Mutating a nanobody against an MmcQ-like protein

The surface this nanobody covers on its target, a bacterial MmcQ-like protein, is built from loops and neighbouring strands, with a mix of aromatic, aliphatic and charged side chains. Every structure and outcome described here is computed, by modelling the complex and assessing its interface, and none is measured.

Target sequence: MTKRQLINYCLEHYDCILDYPFDEVTAVMKLTANQKMFALIAERNESVYINLKCNPDEALILRDQFGCITEGYHMNKKHWNTVIQDGDVPFELVQTMMDNSYDLVKPKMKK

Starting nanobody: QVQLQESGGGLVQAGGSLRLSCAASGNIDISNINGWYRQAPGKEREFVAAIFGGGSTNYADSVKGRFTISRDNAKNTVYLQMNSLKPEDTAVYYCASDLLDYWGQGTQVTVSS

Computed backbone of the complex, before any changes:
Amino acid sequence: MTKRQLINYCLEHYDCILDYPFDEVTAVMKLTANQKMFALIAERNESVYINLKCNPDEALILRDQFGCITEGYHMNKKHWNTVIQDGDVPFELVQTMMDNSYDLVKPKMKK
Amino acid sequence: QVQLQESGGGLVQAGGSLRLSCAASGNIDISNINGWYRQAPGKEREFVAAIFGGGSTNYADSVKGRFTISRDNAKNTVYLQMNSLKPEDTAVYYCASDLLDYWGQGTQVTVSS
Repeated sequence: MTKRQLINYCLEHYDCILDYPFDEVTAVMKLTANQKMFALIAERNESVYINLKCNPDEALILRDQFGCITEGYHMNKKHWNTVIQDGDVPFELVQTMMDNSYDLVKPKMKK
Repeated sequence: QVQLQESGGGLVQAGGSLRLSCAASGNIDISNINGWYRQAPGKEREFVAAIFGGGSTNYADSVKGRFTISRDNAKNTVYLQMNSLKPEDTAVYYCASDLLDYWGQGTQVTVSS
């Protein structure tokens, strides 16, 4: 998927806004509810990548299973994975990782 | 509770230098993206500089070549070296750490002509 396609997907499926808090090219998807980042979308070496929050143990497992998933580029490497948007990355994997990142970042309701 | 503490602000003459420090409490991860922002009276807060997890940096055009952001992971501290200061750099400077989740209270920088 392209950078614009990933941005549009996030805007359509999550309650979030698009921001550029660090430069003019690094897109950040922030939850409307708490203004916290759950996705960072940018380009490196002619490739699109998306950074997504993940539990540290699950992050290590994903990196071991998929070559397109690496430790977080520009981010905390323990809690963030980078998914490189090459032609071979399964969209369902990216979608699951986006859902998980959003859930990890959204505010937790008390009873 | 304050988890980021800015220091190093003050009054300086045009052409002078200041070094701002932002000391983070141990639960704040300064290995993520950190930034400096500033707000002059009657204006909106604006981006100054960012340092990314891999050490690369970005600067607002108005400060390029004059300001340098850095970090020291051992001291859990982020820095902004400000050189060749101009009156238009006068503002309250805020540090933000850990993907901008945490913000300091700000430190005043005043540049006299």

Numbering runs sequentially along each chain, with no antibody numbering scheme. Residues belong to the nanobody unless identified as the target's. Each variant is made from, and compared with, the incumbent, the best design so far. The starting design has no reliably modelled pose, so its contacts are unknown.

1. What does p.Asp29Tyr/p.Asn32Tyr/p.Gly53Ser do, adding aromatic rings to CDR1 and a hydroxyl to CDR2? Prediction: The variant is a poorer predicted binder than the start. Its placement is also uncertain, so contacts cannot explain the decline.

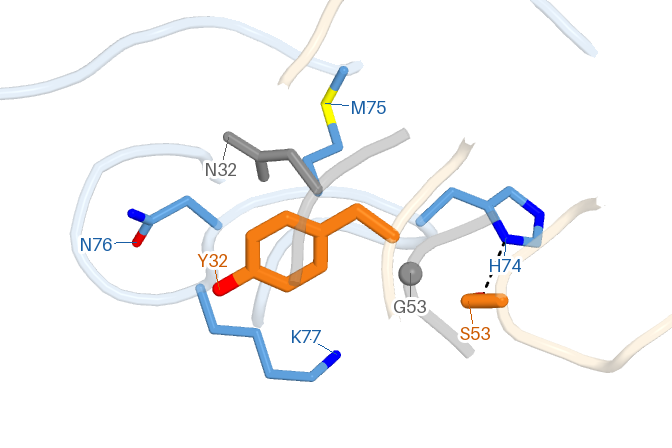
Mutations p.Asn32Tyr/p.Gly53Ser near target His74, Met75, Asn76 and Lys77, with old side chains in gray, new ones in orange and target residues in blue. Each close-up shows one of several predicted models, with close polar atoms joined by dashes; only those that persist from model to model count as bonds in the text.

2. How does p.Ile33Thr/p.Leu100Phe fare, with a more polar residue in CDR1 and a larger one in CDR3? Prediction: It too is a poorer predicted binder. No dependable pose emerges, and neither mutation can be singled out.

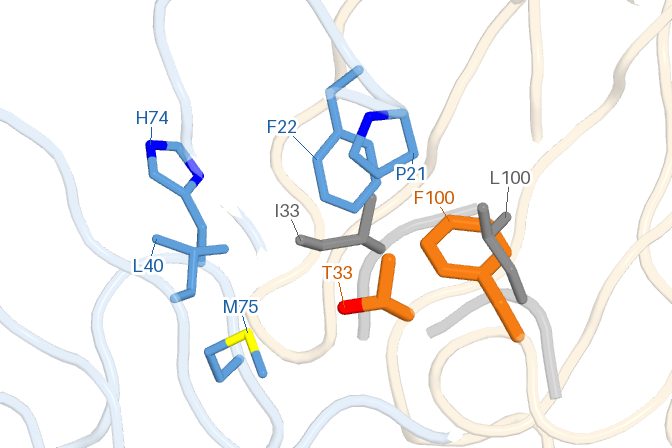
Mutations p.Ile33Thr/p.Leu100Phe with target Pro21, Phe22, His74 and Met75.

3. What follows from p.Gly54Asp, which gives a CDR2 glycine an acidic side chain? Prediction: This is a better predicted binder and becomes the incumbent. The model now settles on a pose, with Asp54 resting against target His74 and hydrogen bonding to it. A carboxylate is a natural partner for histidine and plausibly helps locate the loop.

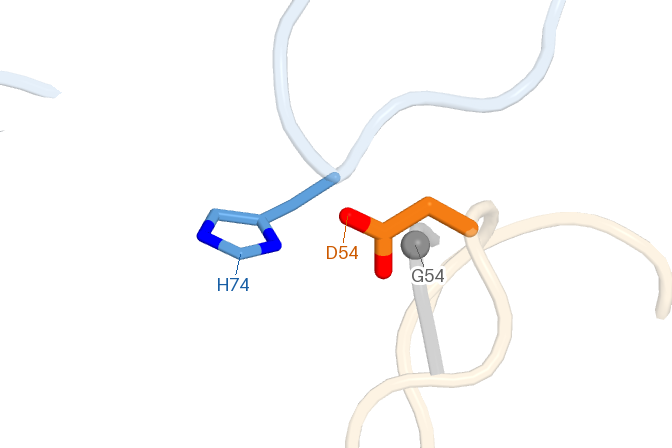
Mutation p.Gly54Asp beside target His74.

4. Asp29 has no consistent contact, while Leu100 lies against target Pro21 and Phe22. What is the effect of p.Asp29Tyr/p.Leu100Ile? Prediction: The result is a far poorer predicted binder, with no trustworthy pose. Isoleucine branches closer to the backbone than leucine and may fit these surroundings badly, but either mutation could be responsible.

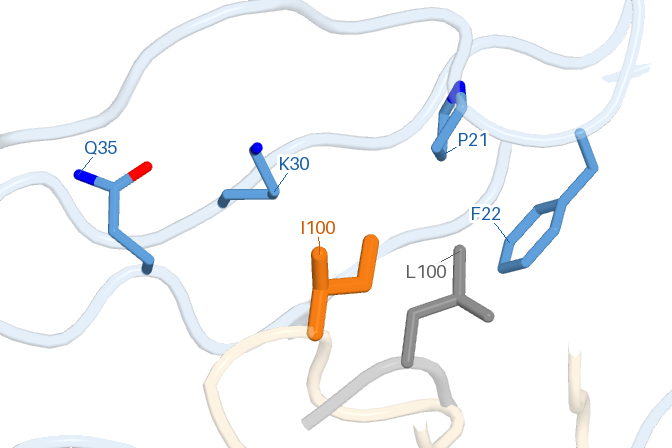
Mutation p.Leu100Ile with target Pro21, Phe22, Lys30 and Gln35.

5. Ile33 touches target Phe22 and Met75, Ala50 of CDR2 touches target Phe22, and Asp101 of CDR3 touches target Lys36. What comes of p.Ile33Pro/p.Ala50Pro/p.Asp101Glu? Prediction: It is a comparable predicted binder, and the incumbent stays. All three new residues keep the old partners. Framework Phe47 gains contact with target Asp23, while Asn32 leaves target Met75, and Asp54 packing and a Ser56 hydrogen bond at target His74 are lost. Compact, nonpolar proline seems tolerable beside the target's phenyl ring.

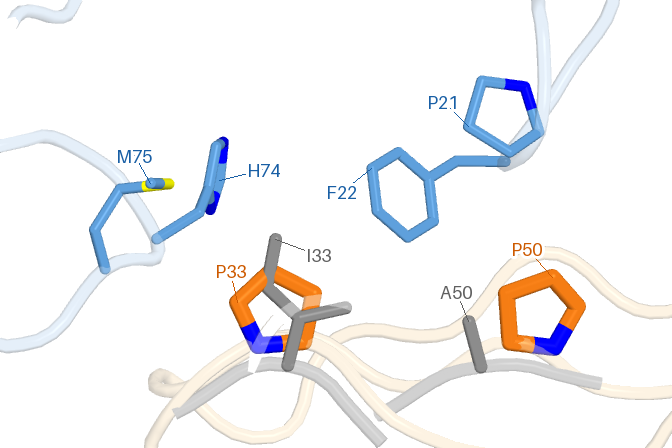
Mutations p.Ile33Pro/p.Ala50Pro with target Pro21, Phe22, His74 and Met75.

6. Ser31 in CDR1 grazes target Asn76, Ile33 meets target Phe22 and Met75, and Asp101 meets target Lys36. How does p.Ser31His/p.Ile33Leu/p.Asp101Met compare? Prediction: The variant is a much poorer predicted binder and cannot be placed reliably. Size, branching and charge change together, leaving the cause open.

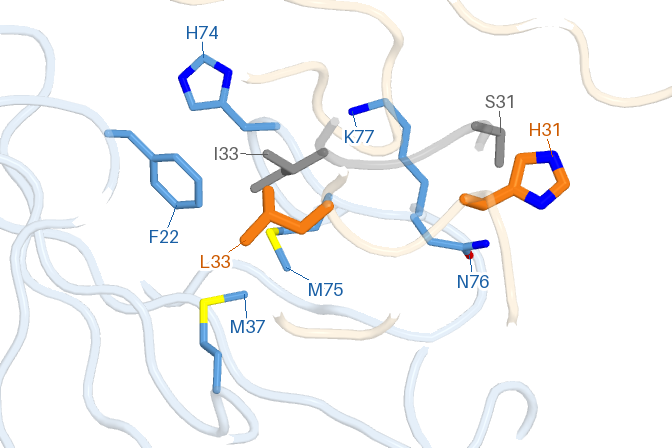
Mutations p.Ser31His/p.Ile33Leu with target Phe22, His74, Met75 and Asn76.

7. Ile33, Phe52 of CDR2 and Leu100 all touch target Phe22, and also reach target Met75, His74 and Pro21, respectively. What happens with p.Ile33Ala/p.Phe52Tyr/p.Leu100Ile? Prediction: A far poorer predicted binder results, its pose unresolved. Altering several neighbours of one ring at once may disrupt their joint fit around it.

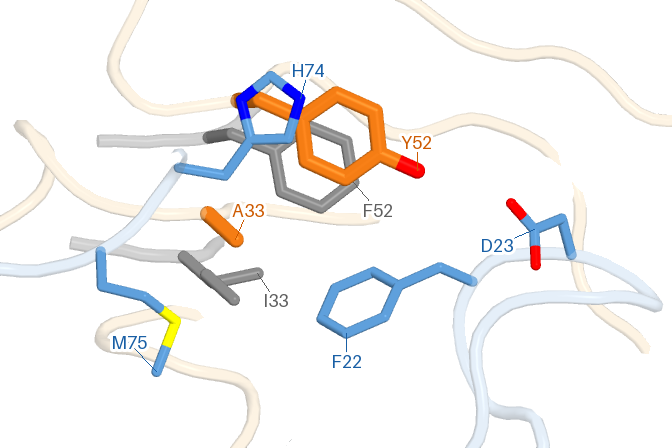
Mutations p.Ile33Ala/p.Phe52Tyr with target Phe22, Asp23, His74 and Met75.

8. Asn32 rests on target Met75, and Asp54 hydrogen bonds to target His74. Where does p.Asn32Tyr/p.Asp54Thr lead? Prediction: It gives a poorer predicted binder without a dependable pose. Losing the carboxylate that first brought a settled pose is a plausible cause, though the bulky tyrosine may contribute.

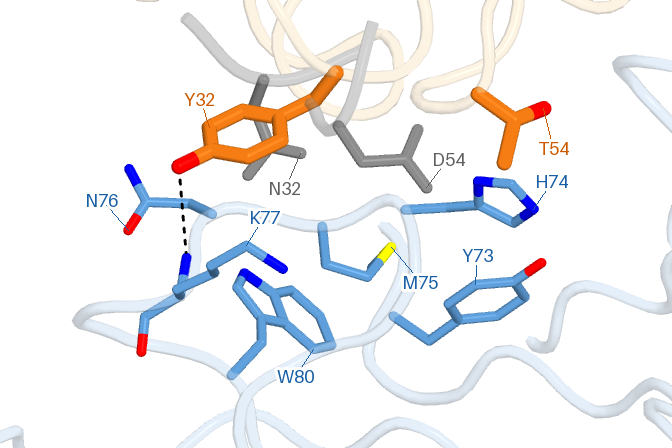
Mutations p.Asn32Tyr/p.Asp54Thr with target Tyr73, His74, Met75 and Asn76.

9. With Asp54 at target His74 and Leu100 on target Pro21 and Phe22, what does p.Asp54Gln/p.Leu100Val bring? Prediction: This is a much poorer predicted binder, and its placement is uncertain. Glutamine removes the charge and valine shortens the hydrophobic reach, and either could matter.

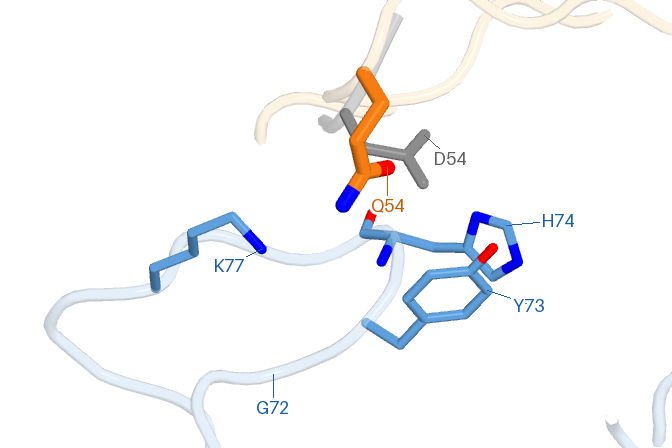
Mutation p.Asp54Gln with target Gly72, Tyr73, His74 and Lys77.

10. Asn32 lies against target Met75. What does p.Asn32Asp do, keeping the shape but adding a charge? Prediction: As a predicted binder it is about level with the incumbent, which stays. Asp32 contacts target Asn76 and hydrogen bonds to its backbone, apparently trading one interaction for another of similar worth.

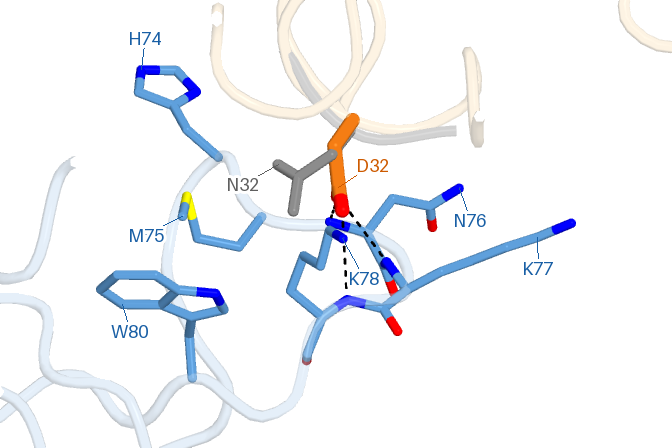
Mutation p.Asn32Asp with target His74, Met75, Asn76 and Lys77.

11. Asp29 lacks a stable partner, Leu99 in CDR3 touches target Met75 and Trp80, and Leu100 touches target Pro21 and Phe22. What is the result of p.Asp29Tyr/p.Leu99Ala/p.Leu100Ile? Prediction: It is a far better predicted binder, and all three mutations pass into the new incumbent. Tyr29 reaches target Asn76, Ala99 nestles against target Phe22, Met37 and Met75, and Ile100 adds target Lys30 and Met37 to leucine's partners. Ile33 moves from target Met75 to His74, forming a backbone-to-backbone hydrogen bond there. Gly53 bonds to that histidine in a new way, and Asp54 loses its hydrogen bond to it. Only Ala99 separates this variant from variant 4, so it makes the difference in this background, perhaps by letting CDR3 sit closer.

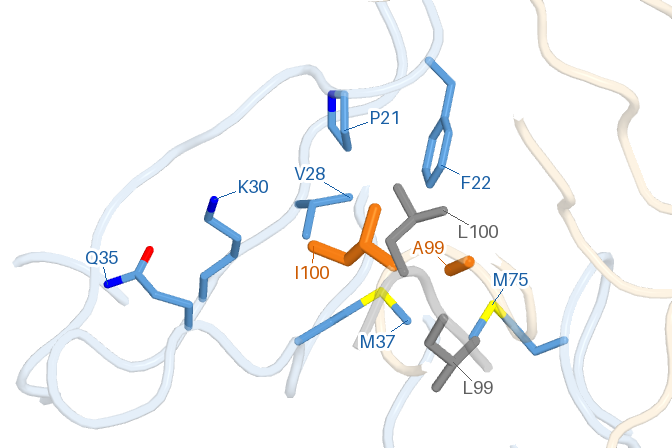
Mutations p.Leu99Ala/p.Leu100Ile with target Pro21, Phe22, Lys30, Met37 and Met75.

12. Asn32 now lies on target His74 and Met75 and hydrogen bonds to the backbone of target Asn76. What if p.Asn32Gly removes its side chain? Prediction: The variant is a poorer predicted binder. Gly32 only brushes target His74 and Met75, and the backbone hydrogen bond from Asp101 to target Lys36 also disappears. Nothing appears to make up for those losses here.

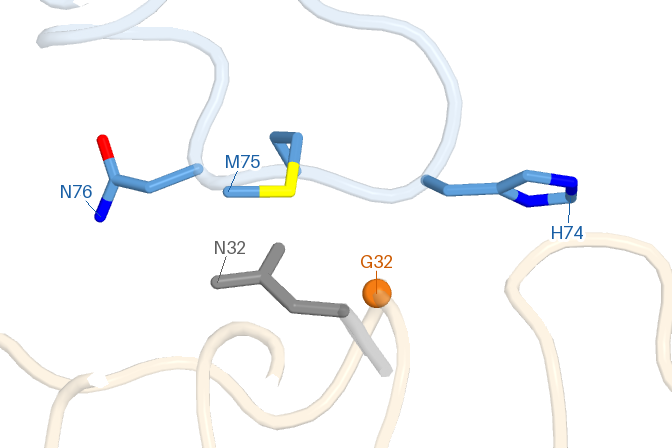
Mutation p.Asn32Gly with target His74, Met75 and Asn76.

13. Asn58 in CDR2 hydrogen bonds to the backbone of target Phe22 and touches target Asp23, while Ala99 meets target Phe22, Met37 and Met75. How does p.Asn58Phe/p.Ala99Tyr fare? Prediction: It is a far poorer predicted binder, and the pose shifts. Phe58 contacts target Phe22 and Asp23 without the hydrogen bond, and Tyr99 exchanges target Met75 for Pro21. Ile33 regains target Met75, but framework Tyr37 and Ile100 lose their hold on target Pro21, and Gly53 its bond to target His74. Crowding at position 99 is a likely factor, though it is not tested alone.

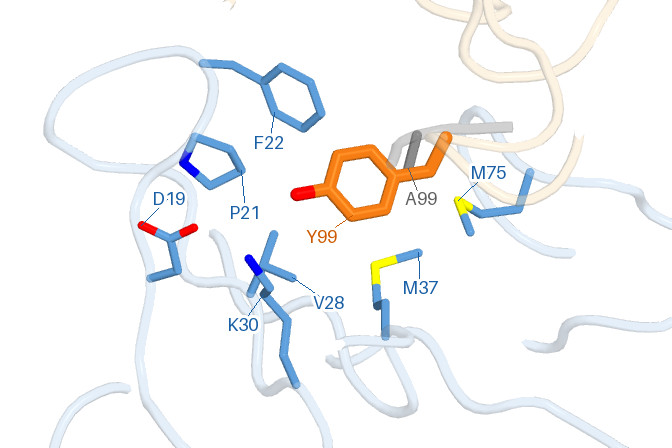
Mutation p.Ala99Tyr with target Pro21, Phe22, Met37 and Met75.

14. Ile33 engages target Phe22 and His74, Ala50 touches target Phe22, and Asp54 rests on target His74 while hydrogen bonding to target Tyr73. What does p.Ile33Thr/p.Ala50Leu/p.Asp54Asn do? Prediction: The outcome is a much poorer predicted binder with no reliable pose. Added polarity at 33, bulk at 50 and lost charge at 54 are all possible causes.

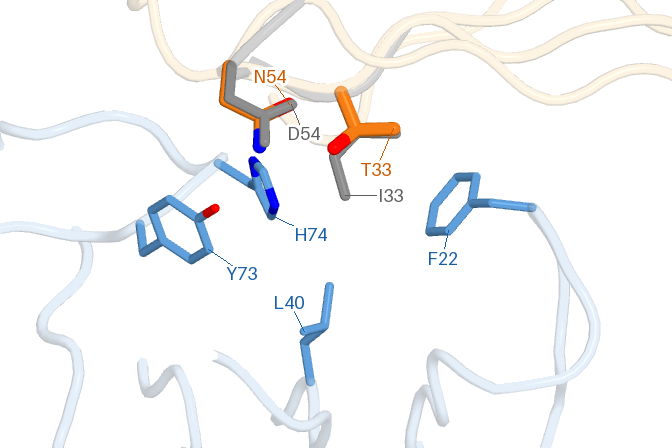
Mutations p.Ile33Thr/p.Asp54Asn, laid onto the earlier design's pose, with target Phe22, Leu40, Tyr73 and His74.

15. Tyr29 touches target Asn76, and Ala99 and Ile100 together cover target Pro21, Phe22, Lys30, Met37 and Met75. What follows from p.Tyr29Asp/p.Ala99Asn/p.Ile100Leu? Prediction: This is a poorer predicted binder. Asp29 only skims target Asn76, Asn99 retains just target Met37, and Leu100 keeps just target Pro21 and Phe22. Ile33 returns from target His74 to Met75, which Asn32 leaves. New hydrogen bonds, from Ser31 to target Asn76 and between the backbones of Gly53 and target His74, seem not to offset the thinner packing.

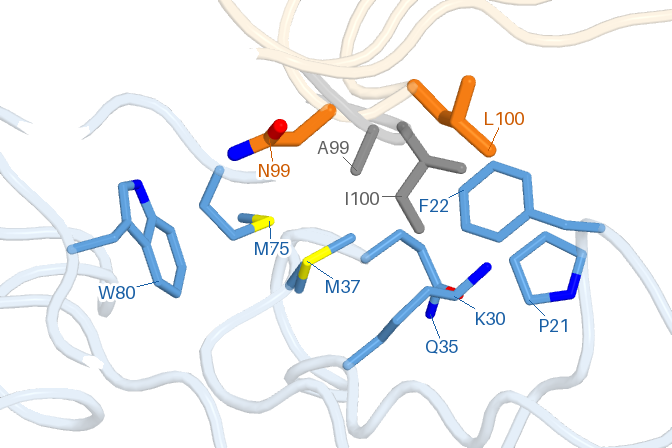
Mutations p.Ala99Asn/p.Ile100Leu with target Pro21, Phe22, Lys30, Met37 and Met75.

16. Asn27 in CDR1 lightly touches target Asn76, and Ile100 spans target Pro21, Phe22, Lys30 and Met37. How does p.Asn27Gln/p.Ile100Val compare? Prediction: A far poorer predicted binder emerges. Gln27 finds no lasting partner, and Val100 merely grazes target Lys30. Valine's shorter reach is the likelier cause, since Asn27 had little contact to lose.

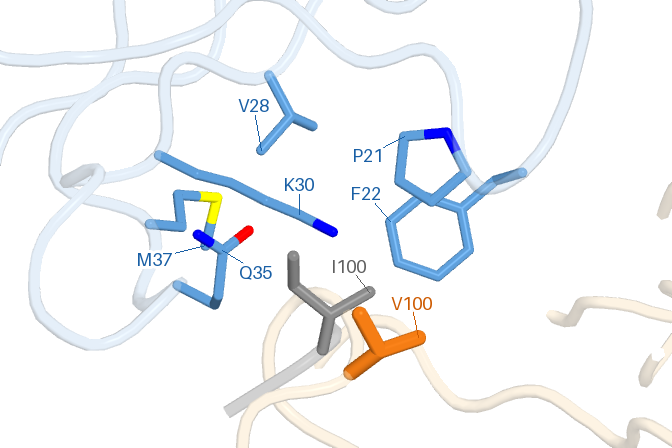
Mutation p.Ile100Val with target Pro21, Phe22, Lys30 and Met37.

17. Asn32 contacts target His74, Met75 and Asn76, and the backbone of Asp101 hydrogen bonds to target Lys36. What comes of p.Asn32Gly/p.Asp101Lys? Prediction: The variant is a far better predicted binder and takes over as incumbent. Gly32 has only slight contact with target His74 and Met75, but Tyr29 now lies on target Met75 and Lys77 and hydrogen bonds to the methionine's backbone. Since Gly32 alone is a setback in variant 12, Lys101 makes the difference, possibly only in this pairing. Its own contacts do not explain why, as it sits near the like charge of target Lys53.

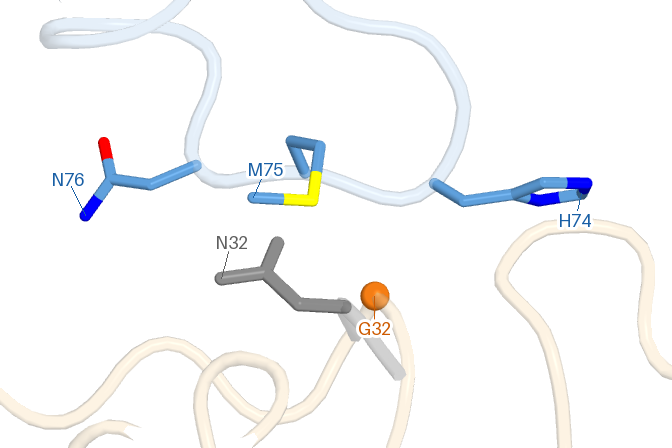
Mutation p.Asn32Gly beside target His74, Met75 and Asn76.

18. Ala50 rests its methyl group on target Phe22. What is the effect of p.Ala50Gly? Prediction: It is a much poorer predicted binder, and the pose becomes uncertain. This lone mutation suggests that the methyl matters, either by filling space beside the ring or by keeping the backbone less flexible.

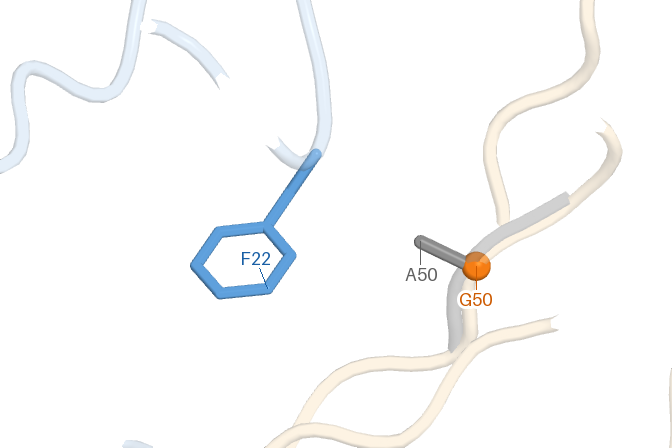
Mutation p.Ala50Gly, laid onto the earlier design's pose, beside target Phe22.

19. Asp98 in CDR3 makes only glancing contact with target Asn76. What does p.Asp98Val do? Prediction: The variant is a far poorer predicted binder and cannot be placed with confidence. So slight a contact does not explain the drop; Asp98 may instead support the shape of CDR3.

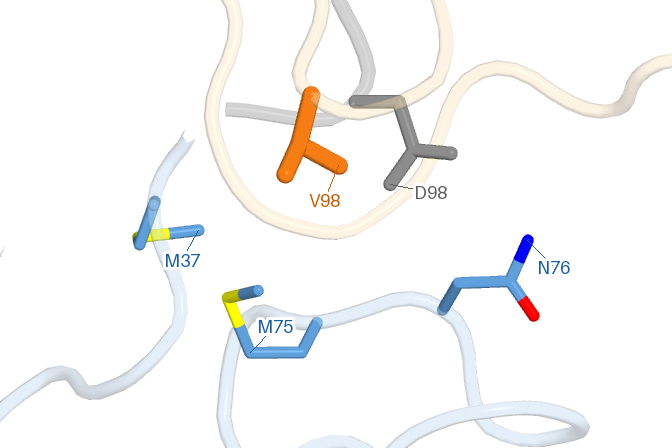
Mutation p.Asp98Val, laid onto the earlier design's pose, with target Met37, Met75 and Asn76.

The overall best is variant 17, a far better predicted binder than the start, with a confidently modelled interface. It carries p.Asp29Tyr/p.Asn32Gly/p.Gly54Asp/p.Leu99Ala/p.Ile100 in its CDRs, the last from p.Leu100Ile, together with p.Asp101Lys.

Final nanobody: QVQLQESGGGLVQAGGSLRLSCAASGNIYISGINGWYRQAPGKEREFVAAIFGDGSTNYADSVKGRFTISRDNAKNTVYLQMNSLKPEDTAVYYCASDAIKYWGQGTQVTVSS

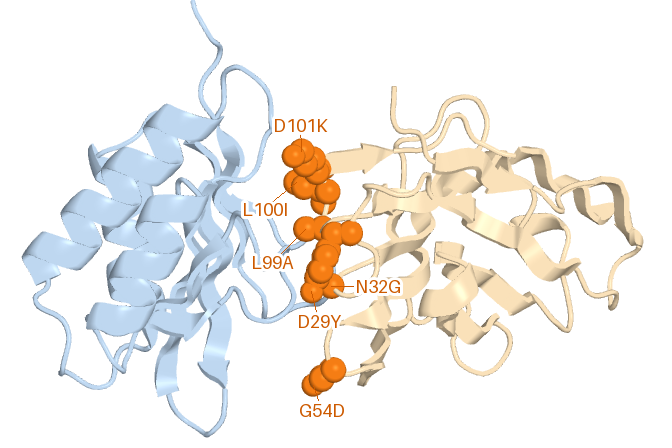
The whole final complex, with the target in pale blue, the nanobody in pale orange and side chains that differ from the start as orange spheres.

What does this target want from a binder? The predictions favor a close nonpolar fit around target Phe22, supplied by Ile33, Phe47, Ala50, Phe52, Ala99 and Ile100. Positions 50 and 99 suit small side chains, and isoleucine at 100, when paired with Ala99, extends the packing to target Lys30 and Met37. Tyr37 and Asn58 add hydrogen bonds to the backbone of target Pro21 and Phe22.

At the target loop from His74 to Lys77, the predictions favor aspartate at 54, backbone hydrogen bonds from Ile33 and Gly53 to target His74, and tyrosine at 29 lying along the loop. Gly32 is favored in company with Lys101, and Asp98 is worth keeping despite its slight contact.

They weigh against glycine at 50 and valine at 98, each tested alone. Less certainly, because other mutations came along, they disfavor larger residues at 99, valine at 100 and neutral replacements for Asp54.